Client: The target is 2-oxo-4-hydroxy-4-carboxy-5-ureidoimidazoline decarboxylase from Actinomycetes: MAQLTPDPDDSALTWLNNADAETARDAVLRCCSAPSWADAVTKGRPYRSLDDLLNTSDDAMSDLTEDDIEQAIAGHPRIGDNTGGGSWSRQEQSGTANASDAVRAELASGNTAYEERFGRVFLICATGLSAEQLLARLHARLGNDAETERAVVREELRKINRLRLERLVLRS

The starting design is an 80-residue minibinder: PPPFALRDDDDDDEEEEEERDENLLRAYERLKRAREKRKRRLENGPDPDEEEIRFLRRLIRAIRRFMARLRRRIRRRRRR

Modelled complex:
Amino acid sequence: MAQLTPDPDDSALTWLNNADAETARDAVLRCCSAPSWADAVTKGRPYRSLDDLLNTSDDAMSDLTEDDIEQAIAGHPRIGDNTGGGSWSRQEQSGTANASDAVRAELASGNTAYEERFGRVFLICATGLSAEQLLARLHARLGNDAETERAVVREELRKINRLRLERLVLRS
Amino acid sequence: PPPFALRDDDDDDEEEEEERDENLLRAYERLKRAREKRKRRLENGPDPDEEEIRFLRRLIRAIRRFMARLRRRIRRRRRR
Repeated sequence: MAQLTPDPDDSALTWLNNADAETARDAVLRCCSAPSWADAVTKGRPYRSLDDLLNTSDDAMSDLTEDDIEQAIAGHPRIGDNTGGGSWSRQEQSGTANASDAVRAELASGNTAYEERFGRVFLICATGLSAEQLLARLHARLGNDAETERAVVREELRKINRLRLERLVLRS
Repeated sequence: PPPFALRDDDDDDEEEEEERDENLLRAYERLKRAREKRKRRLENGPDPDEEEIRFLRRLIRAIRRFMARLRRRIRRRRRR
């Protein structure tokens, strides 16, 4: 009796837990291209729940070096760019689809300014944000000093990694 | 957590949009004041960093542009 219909995340989590290490690592690397993060998440198997997986991801983030963070960022397209990136990037940026030409131009200009100032692509967890909200975040972050901005980047990457791991496990 | 400028209340699309615009305007106002203060501090200090002052000037201008956009949108909603 006590058998419940498996929760979808239980079924996909079972796949992740039982995949060979190379296959699991490749899937995890698609979420975030930092090898040390992907290794930690792969080694943390088996996961008892989605929350276990996500907490392990958060813990692995704390050990990343700045080089690891740069490797993670290299896998991300520019915000507001209609080209590049996979379906996950497009879904994450869906709030920009109806942006006015003026807002899109400001996002492009801001991306360029950010890259000039910080030496890397502007990274933000865009899910649920309108184009104007993204632009407000970009404007706020453009004025950060380098140390403050590094901390913000780590937090945004943490949120992105959690979202992508959720998608990996909860695939429909 | 949601963006810092948003409230977690979306039961009414019109009310949500108004709250979003007002939250964004408040966030921009705080940001503008902080960047103006930073710029003045650099301008008045010894050996001013001209590149940073120019950057802050451009950023403040962009912020003002979007504040004006938000104010116009809020005013249009308030007219009947």

How does it sit?

Consultant: Every structure and binding effect I describe is a computational prediction, not a measurement. Two binder helices lie against a mostly helical patch. On the first, Leu24 rests against the target's Glu132 and Gln133, Tyr28 hydrogen-bonds to its His139 and Ala136 backbone, and Leu31 covers its His139 and Ala140. On the second, Phe55, Leu59, Ile63 and Phe66 form a hydrophobic stripe across the target's Arg117, Leu142, His139 and Leu135. Around it, binder Glu52, Arg65 and Arg73 form salt bridges with target Arg117, Glu106 and Glu132, respectively.

Client: With that as the baseline, what's the binding outcome of p.Arg65Glu with p.Arg73Phe?

Consultant: A large predicted reduction. Both second-helix arginines pair with target acids. Glu65 would repel the target's Glu106, and Phe73 offers its Glu132 no countercharge. The design has no reliable placement, plausibly from losing those bridges, though their effects can't be separated.

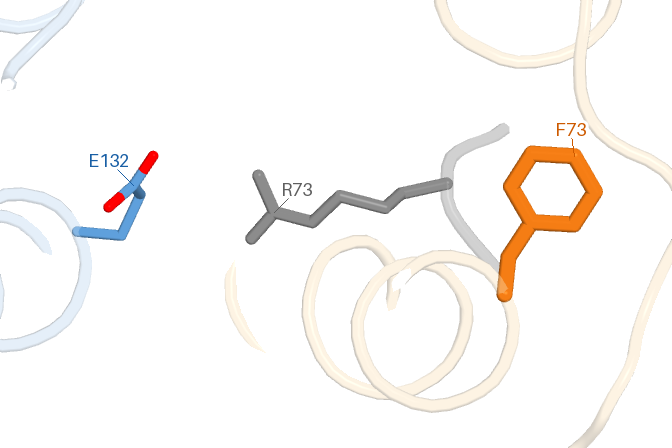
The p.Arg73Phe replacement is overlaid on the baseline pose near target Glu132, with the old side chain gray, the new one orange and target residues blue. These views use one predicted model apiece and draw its polar contacts as dashes; the description keeps to bonds found in a majority of the models.

Client: Gain, loss or no change from p.Leu24Phe?

Consultant: A large predicted loss. Leu24, on the first helix, fits against the target's Glu132 and Gln133; with phenylalanine, no convincing bound arrangement emerges. Both are hydrophobic, so I infer that the rigid ring is too bulky here.

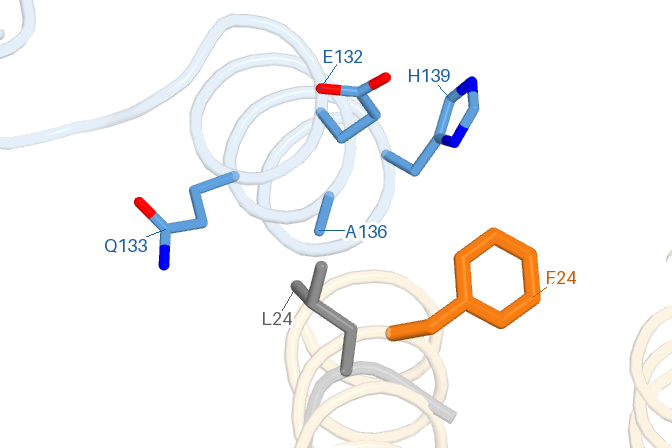
The p.Leu24Phe replacement is overlaid on the baseline pose beside target Glu132, Gln133, Ala136 and His139.

Client: Does p.Pro2Arg with p.Arg35His represent an improvement in binding?

Consultant: Yes, a predicted improvement, and this becomes the baseline. On the first helix, Arg35 hydrogen-bonds to the target's Ala140 backbone and touches its Gly143; His35 bonds to its His139 backbone instead. A compact side chain may suit that spot. Binder position 2, in a loop, makes no lasting contact either way, but I can't exclude its contribution. The gain comes despite binder Asp21 and Arg38 now lying near like charges, target Glu132 and Arg117.

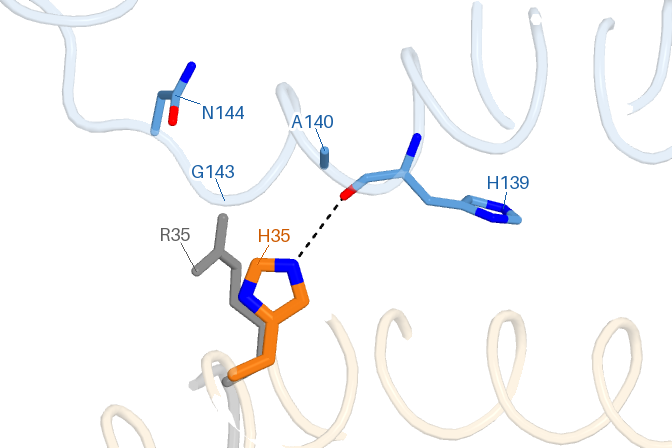
The p.Arg35His replacement is shown with target His139, Ala140, Gly143 and Asn144.

Client: Should p.Leu24Lys with p.Phe66Trp be considered a gain-of-binding design?

Consultant: No, it loses heavily in predicted binding. Leu24 leans on the target's Glu132, and Phe66, on the second helix, against its Glu132 and Leu135. Afterwards the binder's position is uncertain. Lysine may pack poorly despite the nearby acid, or tryptophan may be too large.

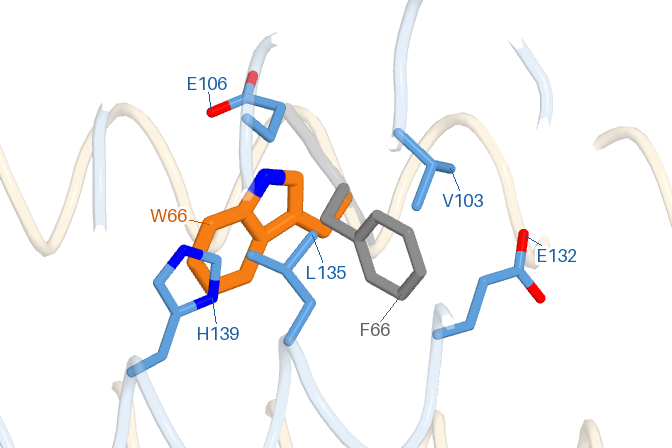
The p.Phe66Trp replacement is overlaid on the baseline pose among target Val103, Glu106, Glu132, Leu135 and His139.

Client: After p.Phe55Leu, how well does this binder bind?

Consultant: Far less well, by prediction. Phe55, on the second helix, lies against the target's Arg117 and Leu142, while the leucine design finds no dependable fit. Hydrophobicity alone seems insufficient: a short, branched chain may not cover the arginine as the ring does.

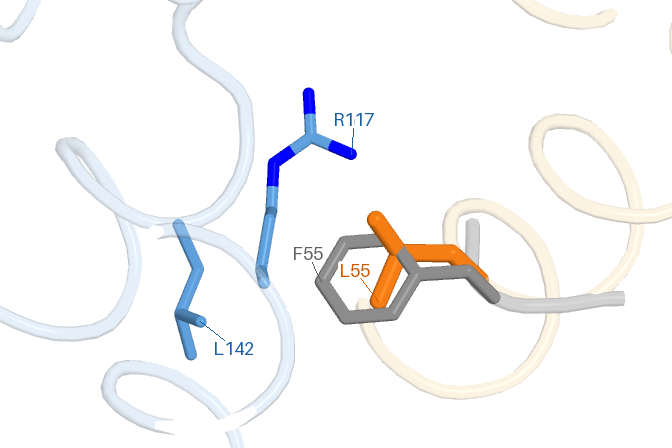
The p.Phe55Leu replacement is shown with target Arg117 and Leu142.

Client: Does p.Phe55Lys with p.Ala62Val tend to improve or spoil binding?

Consultant: It is predicted to spoil it badly, leaving no trustworthy pose. Lys55 would put positive charge where the ring meets the target's Arg117. Ala62, further along that helix, only grazes the target's His139, and valine adds bulk while favoring helices less. Either could contribute.

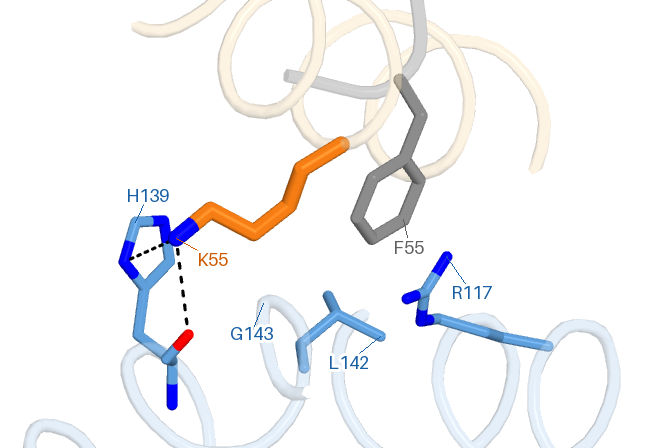
The p.Phe55Lys replacement is shown with target Arg117, His139, Leu142 and Gly143.

Client: What's the binding outcome of p.Pro1Gln, p.Glu22Gln and p.Arg38Lys together?

Consultant: A computed improvement, so all three join the baseline. Binder positions 1 and 22 have no persistent target contact before or after. Lys38, on the first helix, remains near the target's positive Arg117 but adds a hydrogen bond to its Gly143 backbone. That could help, although this design doesn't isolate it.

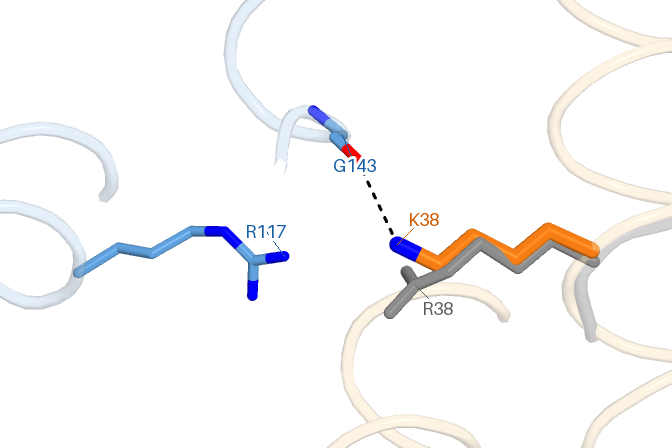
The p.Arg38Lys replacement is shown with target Arg117 and Gly143.

Client: Gain, loss or no change from p.Ala27Glu?

Consultant: A predicted gain, and it is carried forward. Ala27, on the first helix, has no regular partner, and Glu27 merely brushes the target's Ala136. So faint a contact doesn't explain the result.

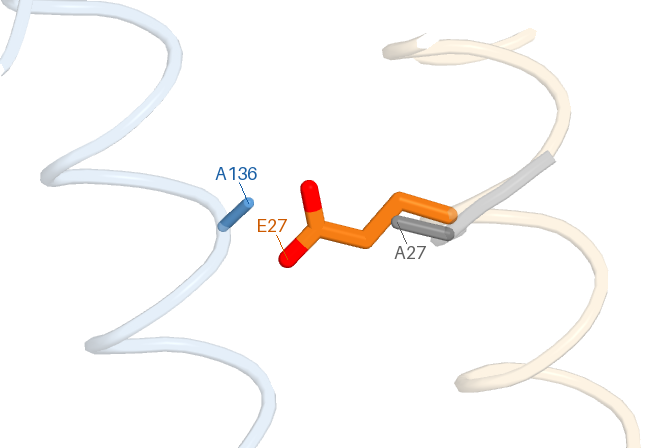
The p.Ala27Glu replacement is shown with target Ala136.

Client: Does p.Phe55Leu with p.Leu59Tyr represent an improvement?

Consultant: No, a large predicted regression, with no clear docking arrangement. These second-helix neighbors share the target's Leu142, with Phe55 also on its Arg117 and Leu59 on its His139. Tyrosine might crowd that space, but p.Phe55Leu is already damaging alone, so I can only say tyrosine doesn't rescue it.

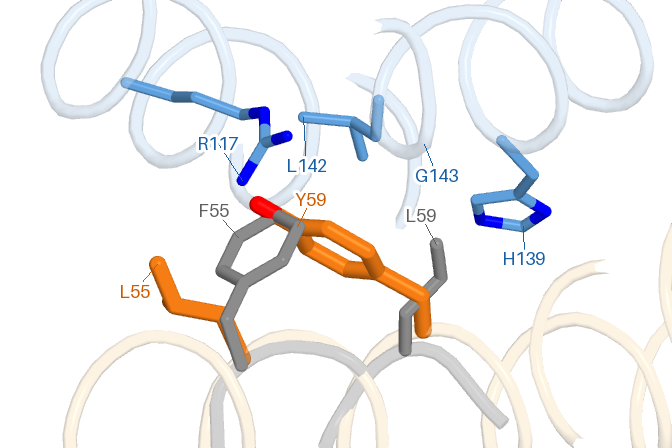
The p.Leu59Tyr and p.Phe55Leu replacements are shown with target Arg117, His139, Leu142 and Gly143.

Client: Should p.Lys38Arg be considered a gain-of-binding replacement?

Consultant: No, it loses modelled binding, so Lys38 stays. Restoring arginine removes the hydrogen bond to the target's Gly143 backbone while keeping positive charge near its Arg117. This isolates the position and suggests that lysine's shape better suits that backbone bond.

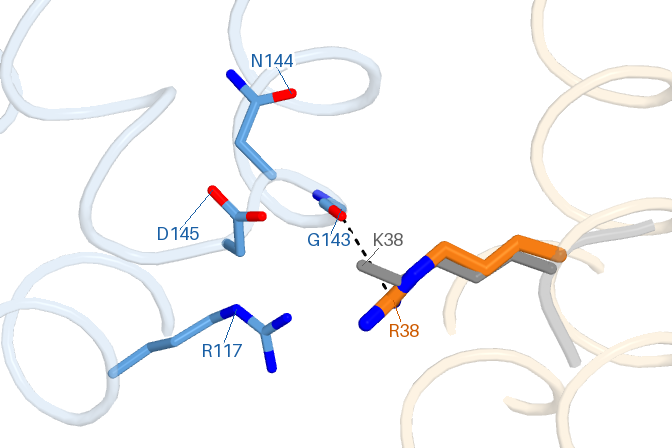
The p.Lys38Arg replacement is shown with target Arg117, Gly143, Asn144 and Asp145.

Client: After p.Leu24Phe, p.Glu27Arg and p.Ala62Ile, how well does it bind?

Consultant: Much less well than the baseline, by prediction, and its placement is unresolved. Leu24 rests on the target's Glu132, while Glu27 and Ala62 skim its Ala136 and His139. Phe24 alone is harmful enough to account for this, so the charge reversal and bulkier isoleucine can't be judged.

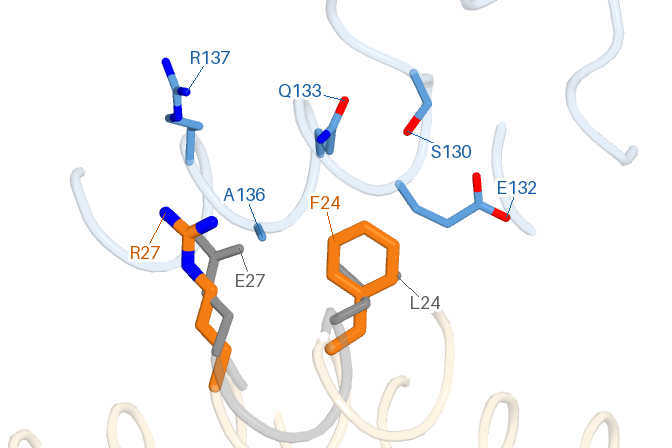
The p.Leu24Phe and p.Glu27Arg replacements are shown with target Glu132, Gln133, Ala136 and Arg137.

Client: Does p.Tyr28Phe with p.Leu59Phe tend to improve or spoil binding?

Consultant: It is expected to spoil it severely; no credible complex emerges. Phe28 keeps the ring but lacks the hydroxyl that lets Tyr28 bond to the target's His139 and Ala136 backbone. Phe59 enlarges a side chain fitted against its His139 and Leu142. Lost bonds, crowding or both may be responsible.

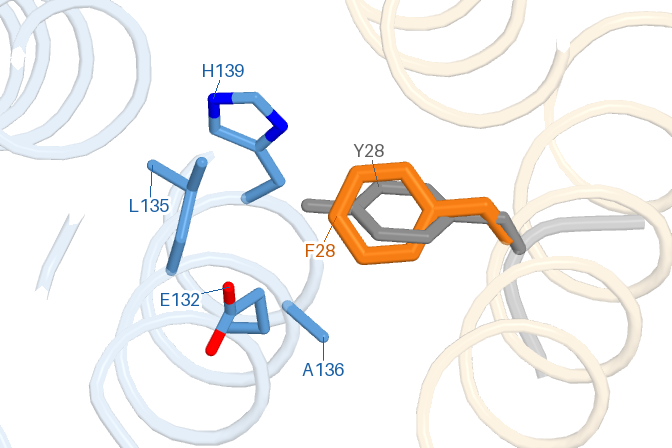
The p.Tyr28Phe replacement is shown with target Glu132, Leu135, Ala136 and His139.

Client: What's the binding outcome of p.Leu24Phe, p.Glu27Leu and p.Tyr28Asn?

Consultant: A steep predicted reduction, without a settled pose. This first-helix stretch faces the target's Glu132, Ala136 and His139. Asparagine probably can't match tyrosine's reach or packing, and Leu27 removes a charge, but the damaging Phe24 again obscures their effects.

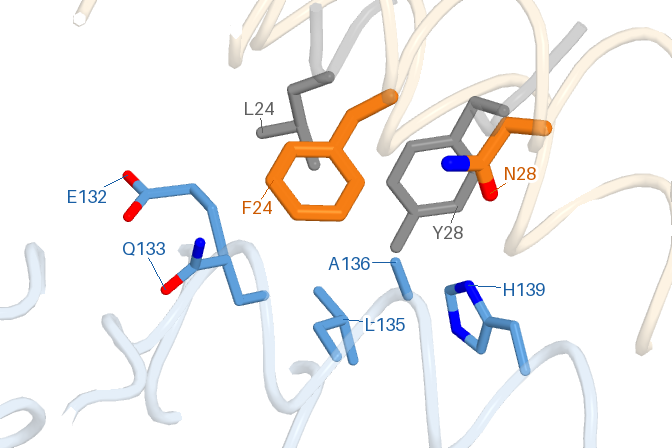
The p.Tyr28Asn and p.Leu24Phe replacements are shown with target Glu132, Gln133, Leu135, Ala136 and His139.

Client: Gain, loss or no change from p.Leu31Thr with p.Arg64Met?

Consultant: A predicted gain, giving a new baseline. Thr31, on the first helix, sits against the target's Ala140 as leucine does; binder position 64, on the second, has no sustained contact either way. Elsewhere, binder Glu27 gains a salt bridge to target Arg137, binder His35 meets target Gly143, and binder Phe66 exchanges target Glu132 for Ala102. Binder Tyr28 loses its bond to the target's Ala136 backbone. The smaller threonine may let the helices resettle, but neither replacement appears alone.

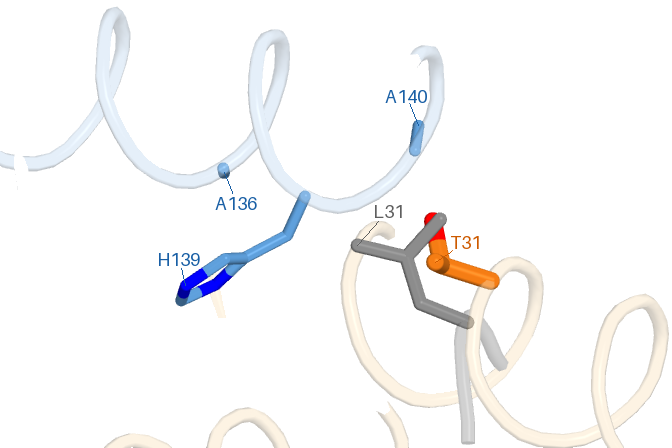
The p.Leu31Thr replacement is shown with target Ala136, His139 and Ala140.

Client: Does p.Phe55Met represent an improvement?

Consultant: No; predicted binding is about the same, and Phe55 stays. Methionine keeps the contact with the target's Arg117 but loses its Leu142. Given the leucine and lysine designs, I infer that an uncharged side chain able to lie along that arginine matters more than aromaticity.

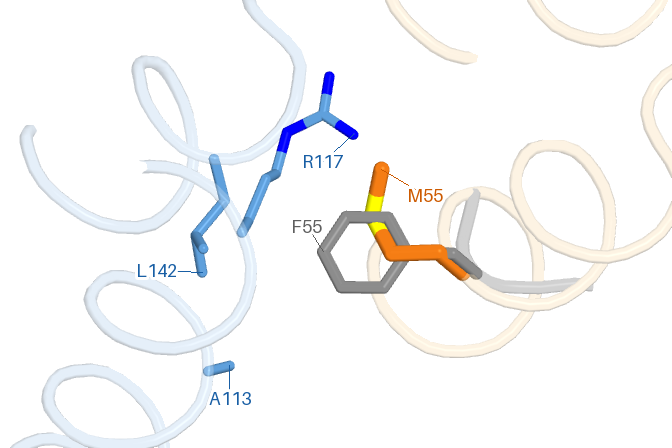
The p.Phe55Met replacement is shown with target Ala113, Arg117 and Leu142.

Client: Which design is best overall?

Consultant: The current baseline: QRPFALRDDDDDDEEEEEERDQNLLREYERTKRAHEKKKRRLENGPDPDEEEIRFLRRLIRAIMRFMARLRRRIRRRRRR

It carries p.Pro1Gln, p.Pro2Arg, p.Glu22Gln, p.Ala27Glu, p.Leu31Thr, p.Arg35His, p.Arg38Lys and p.Arg64Met. It is predicted to bind far better than the starting design, with a confidently modelled interface.

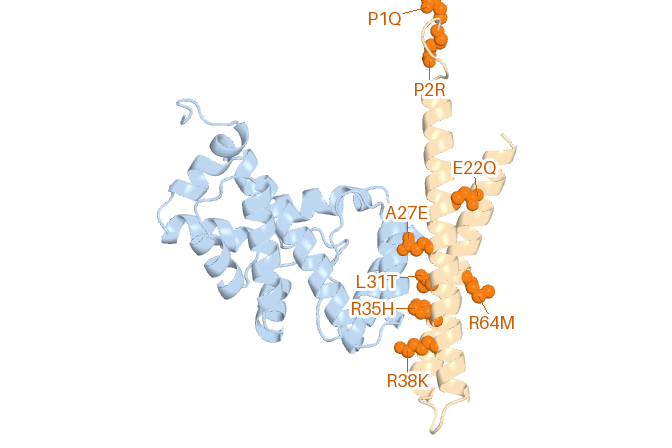
The whole final complex is shown with the target pale blue, the binder pale orange and side chains that differ from the start as orange spheres.

Client: What does this target want from a binder?

Consultant: The predictions favor a closely fitted core of binder Leu24, Tyr28, Phe55, Leu59, Ile63 and Phe66 along the target helix bearing His139, with the tyrosine hydrogen-bonding to that histidine. Methionine is tolerated at binder position 55.

Around the core, they favor Glu27, Glu52, Arg65 and Arg73 opposite the target's Arg137, Arg117, Glu106 and Glu132, plus Lys38 bonding to its Gly143 backbone. A small Thr31 and a backbone-bonding His35 also feature in the binder, though each is supported only in combination.

They argue most directly against phenylalanine at binder position 24, leucine at 55 and arginine at 38. Removing the Tyr28 hydroxyl, enlarging positions 59, 62 or 66, placing lysine in the core or giving up Arg65 and Arg73 also looks risky, but that evidence comes from combined replacements.